Q: A tryptophan sits on a strand of the target, a putative transcriptional regulator from Gammaproteobacteria, beside a helix rich in hydrophobic side chains. How does a nanobody meet that site?

The target is: MKARIGIMSEQLIRIRLLAVAQGKYKPQENEPKIWYTSINAISQILRPENIELLRLMDSERPESLTKLSELTGRAKSNLSNTLKVLSEKGFVRLEQGNGKSLKPVALYTDFEIITDSELEHYLLQISIEQSAA

The starting nanobody is: QVQLVETGGGLVQAGGSLRLSCAASGSTSGIVLMGWFRQAPGKEREFVATIFTTFPLTYYADSVKGRFTISRDNGKNMVYLQMHSLKPEDTAIYYCAAISIDSSGGLLIKDYWGQGTQVTVSS

In silico complex, binder last:
Amino acid sequence: MKARIGIMSEQLIRIRLLAVAQGKYKPQENEPKIWYTSINAISQILRPENIELLRLMDSERPESLTKLSELTGRAKSNLSNTLKVLSEKGFVRLEQGNGKSLKPVALYTDFEIITDSELEHYLLQISIEQSAA
Amino acid sequence: QVQLVETGGGLVQAGGSLRLSCAASGSTSGIVLMGWFRQAPGKEREFVATIFTTFPLTYYADSVKGRFTISRDNGKNMVYLQMHSLKPEDTAIYYCAAISIDSSGGLLIKDYWGQGTQVTVSS
């Protein structure tokens, strides 16, 4: 499954929020549903080792953190920390397994990083019109 | 992840009233904006109303001002759309929407949509 991730400055993202709230901008069905403020911000999350982990989880579908530790050769504490971050950022879901174990589920295995200068110009124009009132 | 579920749609005669509800569940603490959009058959989805979660700032489409009221339950991540003086032109699928912000480790913005609830206004 592929994530479409938009990149837009914090200023523009906040302009978009207000424009959506005011009905001045309608999010398009084909635009990203996930936005980060920079490529550097997303790169701290989607490092090669984390992408490899997501793909392994999708292909092997481990039933527990213990099984994932066996598959990866990584310590469970290290994996737990990584999975917590990925879950907080919306790339992993932790499902209730049998007993006390949580089943880690990858939500995405492929990624598109998108910048959209036309959208940015449009949002800036909306912002200028609002402040000129 | 956030899940949005709409309820309260149905059939009503022109001039009648309905109240739509939207329940947000999951990781809801980051939600900053909730609202309603609608889509009539063969038409594009259009803005109806929005409300911020941190204070009661609301916005309405011109076509619903004075007839519809958006509100929220502070403790429950519930948003309501009270509709009065309904017209056949209000017939549509009504979608709940939310925008969340997560500022930990970089700014992350996510848009969420519900599955929609049908409102039909007969003459």

A: Its CDR3 pairs backbone to backbone with target Trp35, while residues from all three CDRs cover the helix around target Leu17 and Ala21. Numbering is sequential along each chain. Every structure and binding change here comes from computation, with no laboratory measurement.

Q: What does the first trial, p.Leu107Ile + p.Ile109Leu in CDR3, do?

A: Predicted affinity rises, and this becomes the working design. Binder Ile107 keeps the leucine's contacts with target Glu10 and Thr37, adds Ile13, and forms backbone hydrogen bonds with Thr37. Binder Leu109 preserves the contacts with target Ile13 and Trp35. Isoleucine favors extended backbones, which may help the pairing, though neither replacement is isolated.

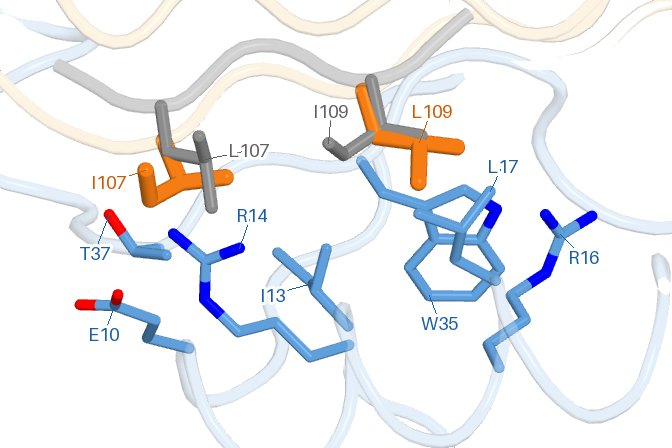
Replacements p.Leu107Ile + p.Ile109Leu, old side chains gray and new orange, with target Ile13, Trp35 and Thr37 in blue. Dashes in these pictures mark polar contacts in a single prediction; the description keeps to bonds found in a majority of the models.

Q: And p.Leu33Asn + p.Thr50Val + p.Ile99Leu + p.Ile101Met?

A: Predicted affinity falls sharply, with no reliable placement of the binder. Binder Leu33, Ile99 and, marginally, Ile101 meet target Leu17 in the working design, and binder Thr50 hydrogen-bonds to the backbone of target Ala21. Asparagine brings polarity to a hydrophobic patch and valine lacks threonine's hydroxyl; either could hurt.

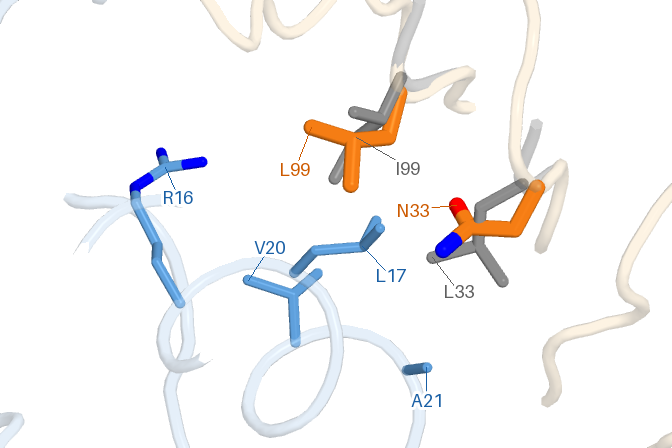
Replacements p.Ile99Leu and p.Leu33Asn, overlaid on the earlier pose, near target Leu17, Val20 and Ala21.

Q: What about p.Phe55Gly + p.Asp111Glu?

A: Predicted affinity is essentially unchanged, so neither is kept. Binder position 55 in CDR2 has no lasting contact either way. Binder Glu111 retains the salt bridge to target Arg16 and backbone bond to Lys33, reaches Pro27, and loses aspartate's closeness to the like-charged Glu31.

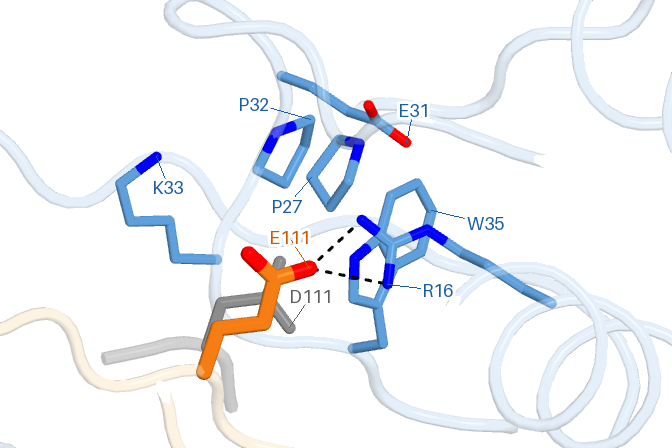
Replacement p.Asp111Glu among target Arg16, Pro27, Glu31 and Lys33.

Q: How does p.Thr54Ser + p.Asp111Asn fare?

A: It is predicted to weaken binding greatly, and the complex becomes uncertain. Binder Thr54 has no consistent target contact, so the likelier cause is neutral Asn111, which cannot form a salt bridge with target Arg16.

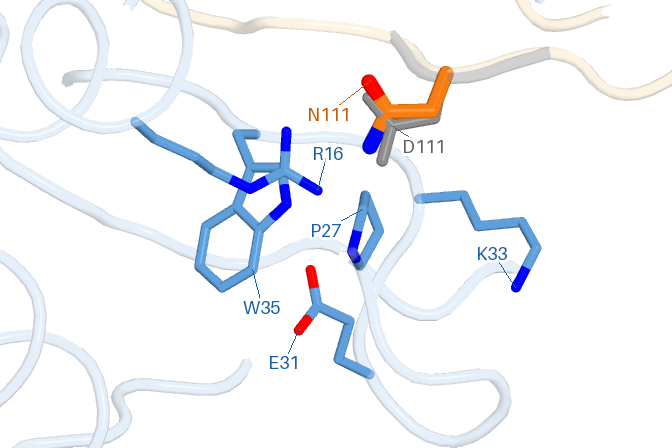
Replacement p.Asp111Asn, overlaid on the earlier pose, near target Arg16 and Lys33.

Q: Next is p.Ile101Leu + p.Gly105Ile + p.Lys110Asp + p.Asp111Asn.

A: The predicted effect is strongly negative, leaving no dependable binding geometry. The charge facing target Arg16 is removed again. Binder Gly105, whose backbone bonds to target Tyr36, also gains bulk, and binder Lys110, against target Ile34, gives way to a short acid. The blame cannot be divided.

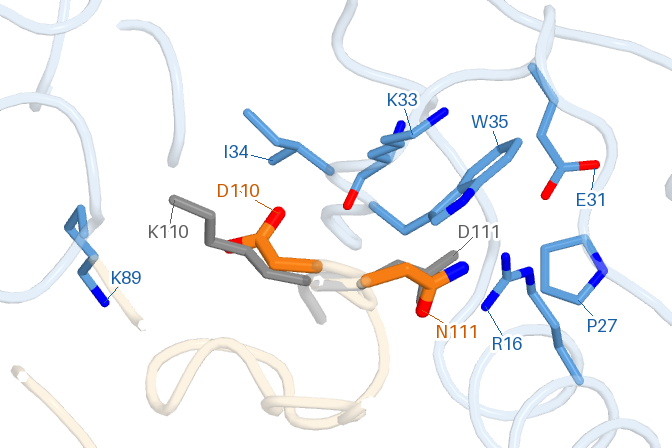
Replacements p.Asp111Asn and p.Lys110Asp, overlaid on the earlier pose, near target Arg16, Ile34 and Lys89.

Q: What happens with p.Thr50Ile + p.Lys110Tyr?

A: Predicted affinity is much lower, and the binder's position is unresolved. Isoleucine cannot supply binder Thr50's side-chain hydrogen bond to target Ala21, and a rigid ring may fit beside target Ile34 less well than flexible lysine.

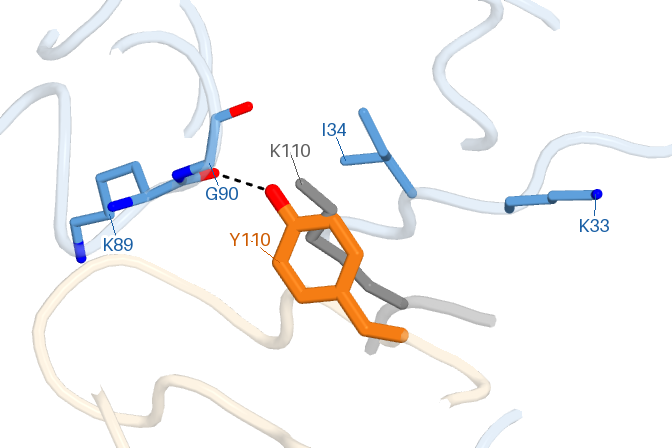
Replacement p.Lys110Tyr near target Ile34 and Lys89.

Q: And p.Ile99Val + p.Ser104Gly?

A: Predicted affinity decreases steeply, without a trustworthy structure. Valine offers less surface than binder Ile99 to target Leu17 and Val20. Glycine removes binder Ser104's hydroxyl bond to target Lys89 and may loosen CDR3.

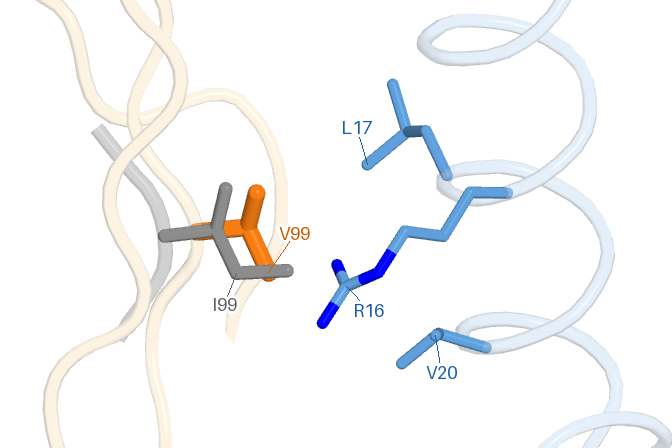
Replacement p.Ile99Val near target Leu17 and Val20.

Q: What follows from p.Leu33Ile + p.Gly106Asn + p.Leu108Tyr + p.Leu109Ile?

A: A large fall in predicted affinity, with no clear docking. Ile109 was accommodated in the starting binder, so suspicion rests more on the others. Tyrosine may crowd binder Leu108's place against target Tyr36 and Lys89, asparagine may restrict the loop at binder Gly106, and isoleucine reshapes the contact with target Leu17 and Ala21.

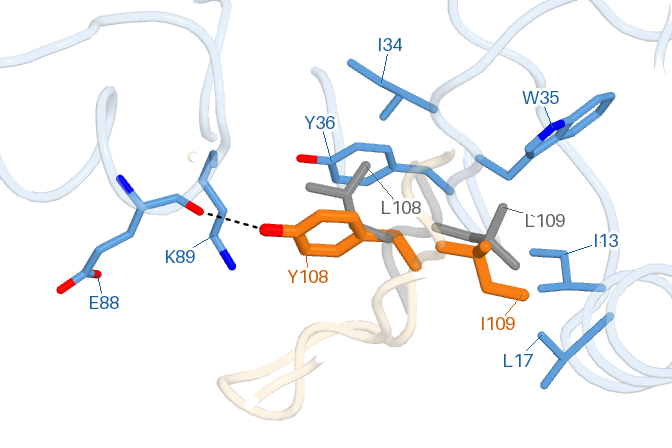
Replacements p.Leu109Ile and p.Leu108Tyr near target Ile13, Trp35, Tyr36 and Lys89.

Q: How about p.Phe52Trp + p.Tyr59Ile + p.Ser104Glu?

A: The predicted effect is negative, and the working design stays. In CDR2, Trp52 adds target Leu17 to its Ala21 contact, but Ile59 loses Ala21 and keeps only Gln22. Binder Glu104 retains just the backbone bond to target Lys89. These losses perhaps outweigh the larger ring's gain.

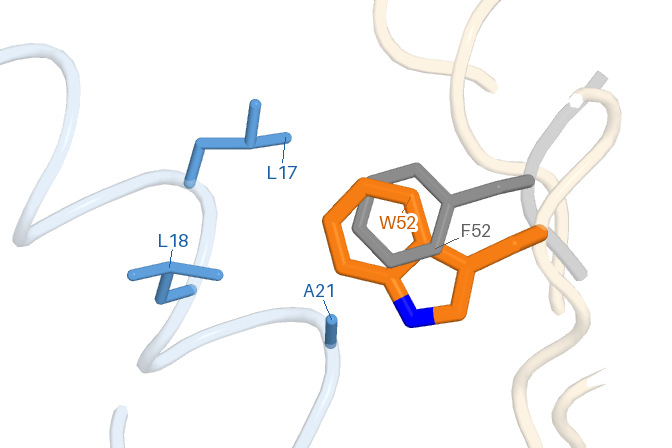
Replacement p.Phe52Trp near target Leu17, Leu18 and Ala21.

Q: What does p.Ile99Phe + p.Ser104Asp + p.Gly105Glu + p.Leu108Val do?

A: Predicted affinity increases, and all four enter the working design. Binder Phe99 covers target Leu17 and Val20, as isoleucine did. Elsewhere contacts thin out: binder Asp104 and Val108 let go of target Lys89, though Val108 still meets Tyr36, and binder Glu105 trades the bond to target Tyr36 for a graze of Ala41. The aromatic ring may fit better, but the contacts do not explain the gain.

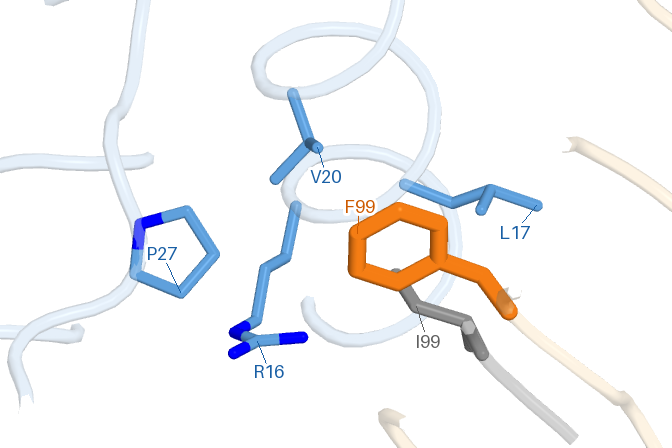
Replacement p.Ile99Phe near target Leu17, Val20 and Pro27.

Q: And p.Phe52Met + p.Ser103Arg + p.Asp111Glu?

A: This is predicted to strengthen binding and is carried forward. Binder Glu111 again keeps target Arg16, reaches Pro27 and avoids Glu31. Binder Asp104 now lies against target Tyr36, and binder Glu105 bonds through its backbone to target Thr37. However, binder Met52 only brushes target Leu18 and Ala21, and the previously disengaged position 103 brings a like charge near target Arg14. Glu111 came with no gain earlier, so the benefit may depend on the combination.

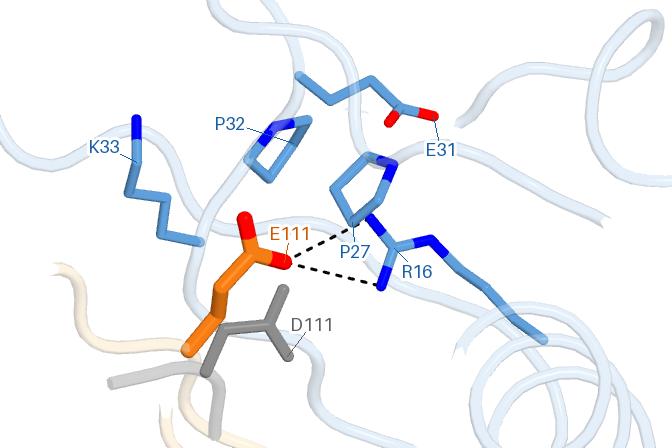
Replacement p.Asp111Glu among target Arg16, Pro27, Glu31 and Lys33.

Q: What about p.Asp104Ser + p.Ile107Leu + p.Val108Thr + p.Lys110Ser?

A: Predicted affinity is far lower, and no convincing complex emerges. Binder Asp104 by now has a salt bridge to target Lys89, which serine cannot make. Leu107 may undo the pairing with target Thr37, Thr108 puts a hydroxyl against target Tyr36, and Ser110 is probably too short to replace lysine at target Ile34 and Lys89.

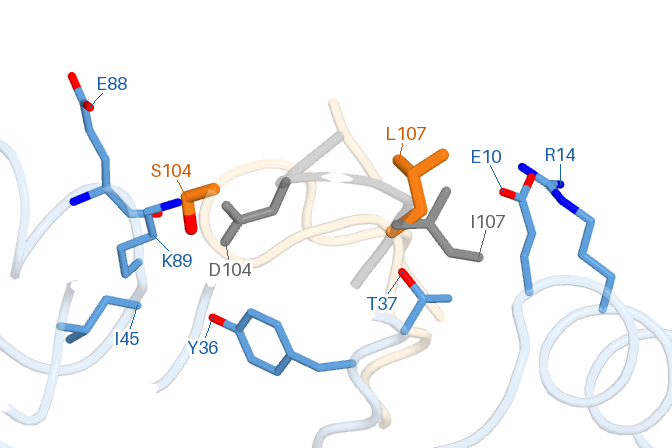
Replacements p.Ile107Leu and p.Asp104Ser, overlaid on the earlier pose, near target Glu10, Tyr36, Thr37 and Lys89.

Q: How does p.Asp104Thr + p.Ile107Thr turn out?

A: The predicted effect is heavily negative. Binder Thr104 hydrogen-bonds to target Lys89 but loses the salt bridge and the Tyr36 contact. Binder Thr107 still pairs with target Thr37, yet no longer rests against Glu10, Ile13, Arg14 or Thr37. Backbone pairing alone seems insufficient.

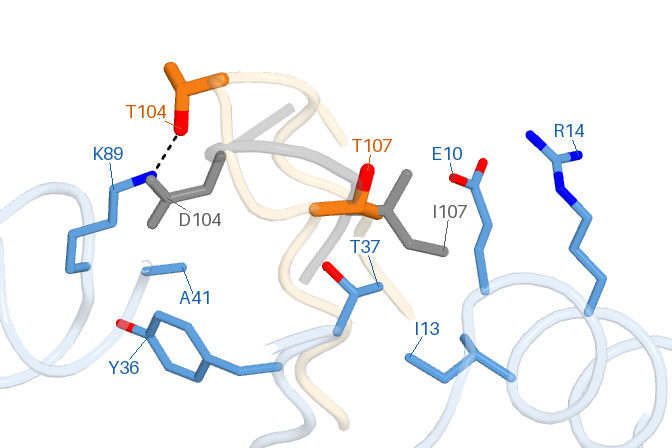
Replacements p.Ile107Thr and p.Asp104Thr near target Ile13, Tyr36, Thr37 and Lys89.

Q: And p.Tyr59Trp + p.Glu105Lys + p.Leu109Val + p.Glu111Asp?

A: Predicted affinity falls a long way. Binder Trp59 keeps tyrosine's contacts, but Lys105 loses the hydrogen bonds to target Thr37 and Ala41. Binder Val109 keeps its backbone pairing while losing side-chain contact with target Leu17 and Trp35, and binder Asp111 leaves target Pro27 and sits near Glu31 again. The losses probably add up.

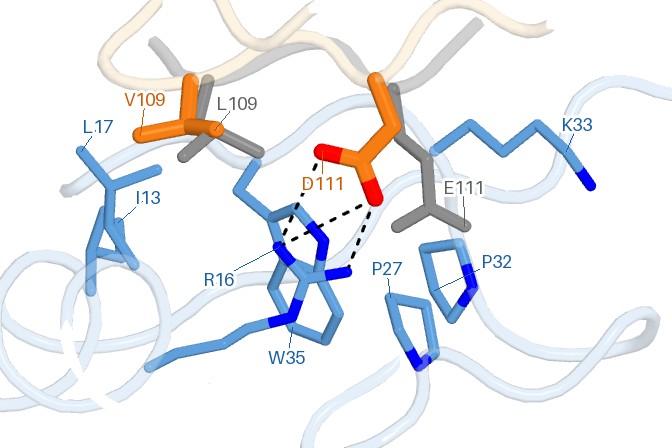
Replacements p.Leu109Val and p.Glu111Asp near target Arg16, Leu17, Pro27 and Trp35.

Q: What comes of p.Val32Gly + p.Glu105Gln + p.Val108His?

A: These are predicted to weaken binding severely, leaving the arrangement in doubt. Binder Val32 in CDR1 only skims target Leu17, though glycine could loosen that loop. Glutamine may disturb binder Glu105's contacts with target Thr37, Ser38 and Ala41, and larger, polar His108 may sit poorly on target Tyr36.

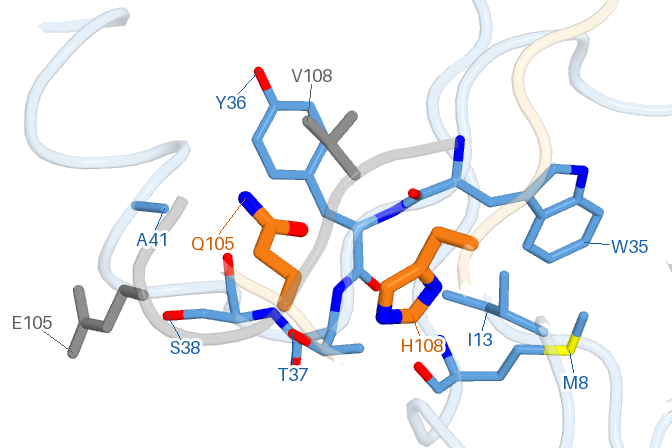
Replacements p.Glu105Gln and p.Val108His, overlaid on the earlier pose, near target Tyr36, Thr37, Ser38 and Ala41.

Q: Which design is best overall?

A: The one formed by adding p.Phe52Met + p.Ser103Arg + p.Asp111Glu, which also carries Phe99, Asp104, Glu105, Ile107, Val108 and Leu109. Its predicted affinity is much higher than the starting nanobody's, and its interface is modelled with confidence.

Its sequence is: QVQLVETGGGLVQAGGSLRLSCAASGSTSGIVLMGWFRQAPGKEREFVATIMTTFPLTYYADSVKGRFTISRDNGKNMVYLQMHSLKPEDTAIYYCAAFSIDRDEGIVLKEYWGQGTQVTVSS

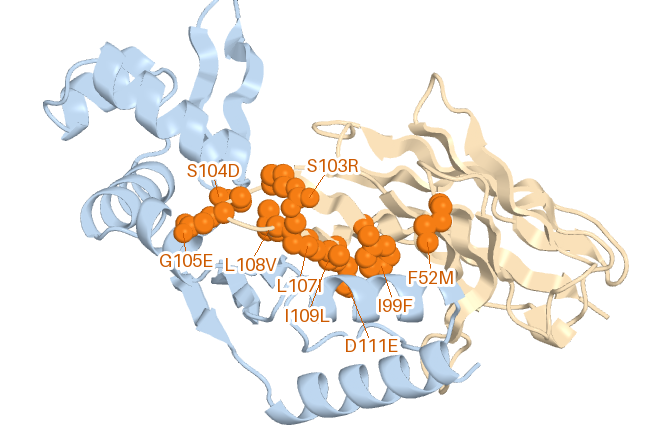
The final complex, target pale blue and binder pale orange, with side chains that differ from the start as orange spheres.

Q: What does this target want from a binder?

A: The predictions favor a CDR3 paired along target Lys33, Trp35 and Thr37, with hydrophobic Ile107, Val108 and Leu109 covering target Ile13, Tyr36 and Trp35. They favor an acid at binder 111 for target Arg16 and, in the final loop, Asp104 for target Lys89, Glu105 near target Ala41, and Lys110 along target Ile34. On the target helix, they favor hydrophobic Leu33 and Phe99 over Leu17, with Thr50's hydroxyl and Tyr59's ring at Ala21.

Designs fare worse in the predictions when they neutralize binder 111, lose the hydroxyl at 50, shrink 99 or 109, make 107 polar, or put bulky rings at 108. Because the replacements come in groups, each of these preferences remains an inference.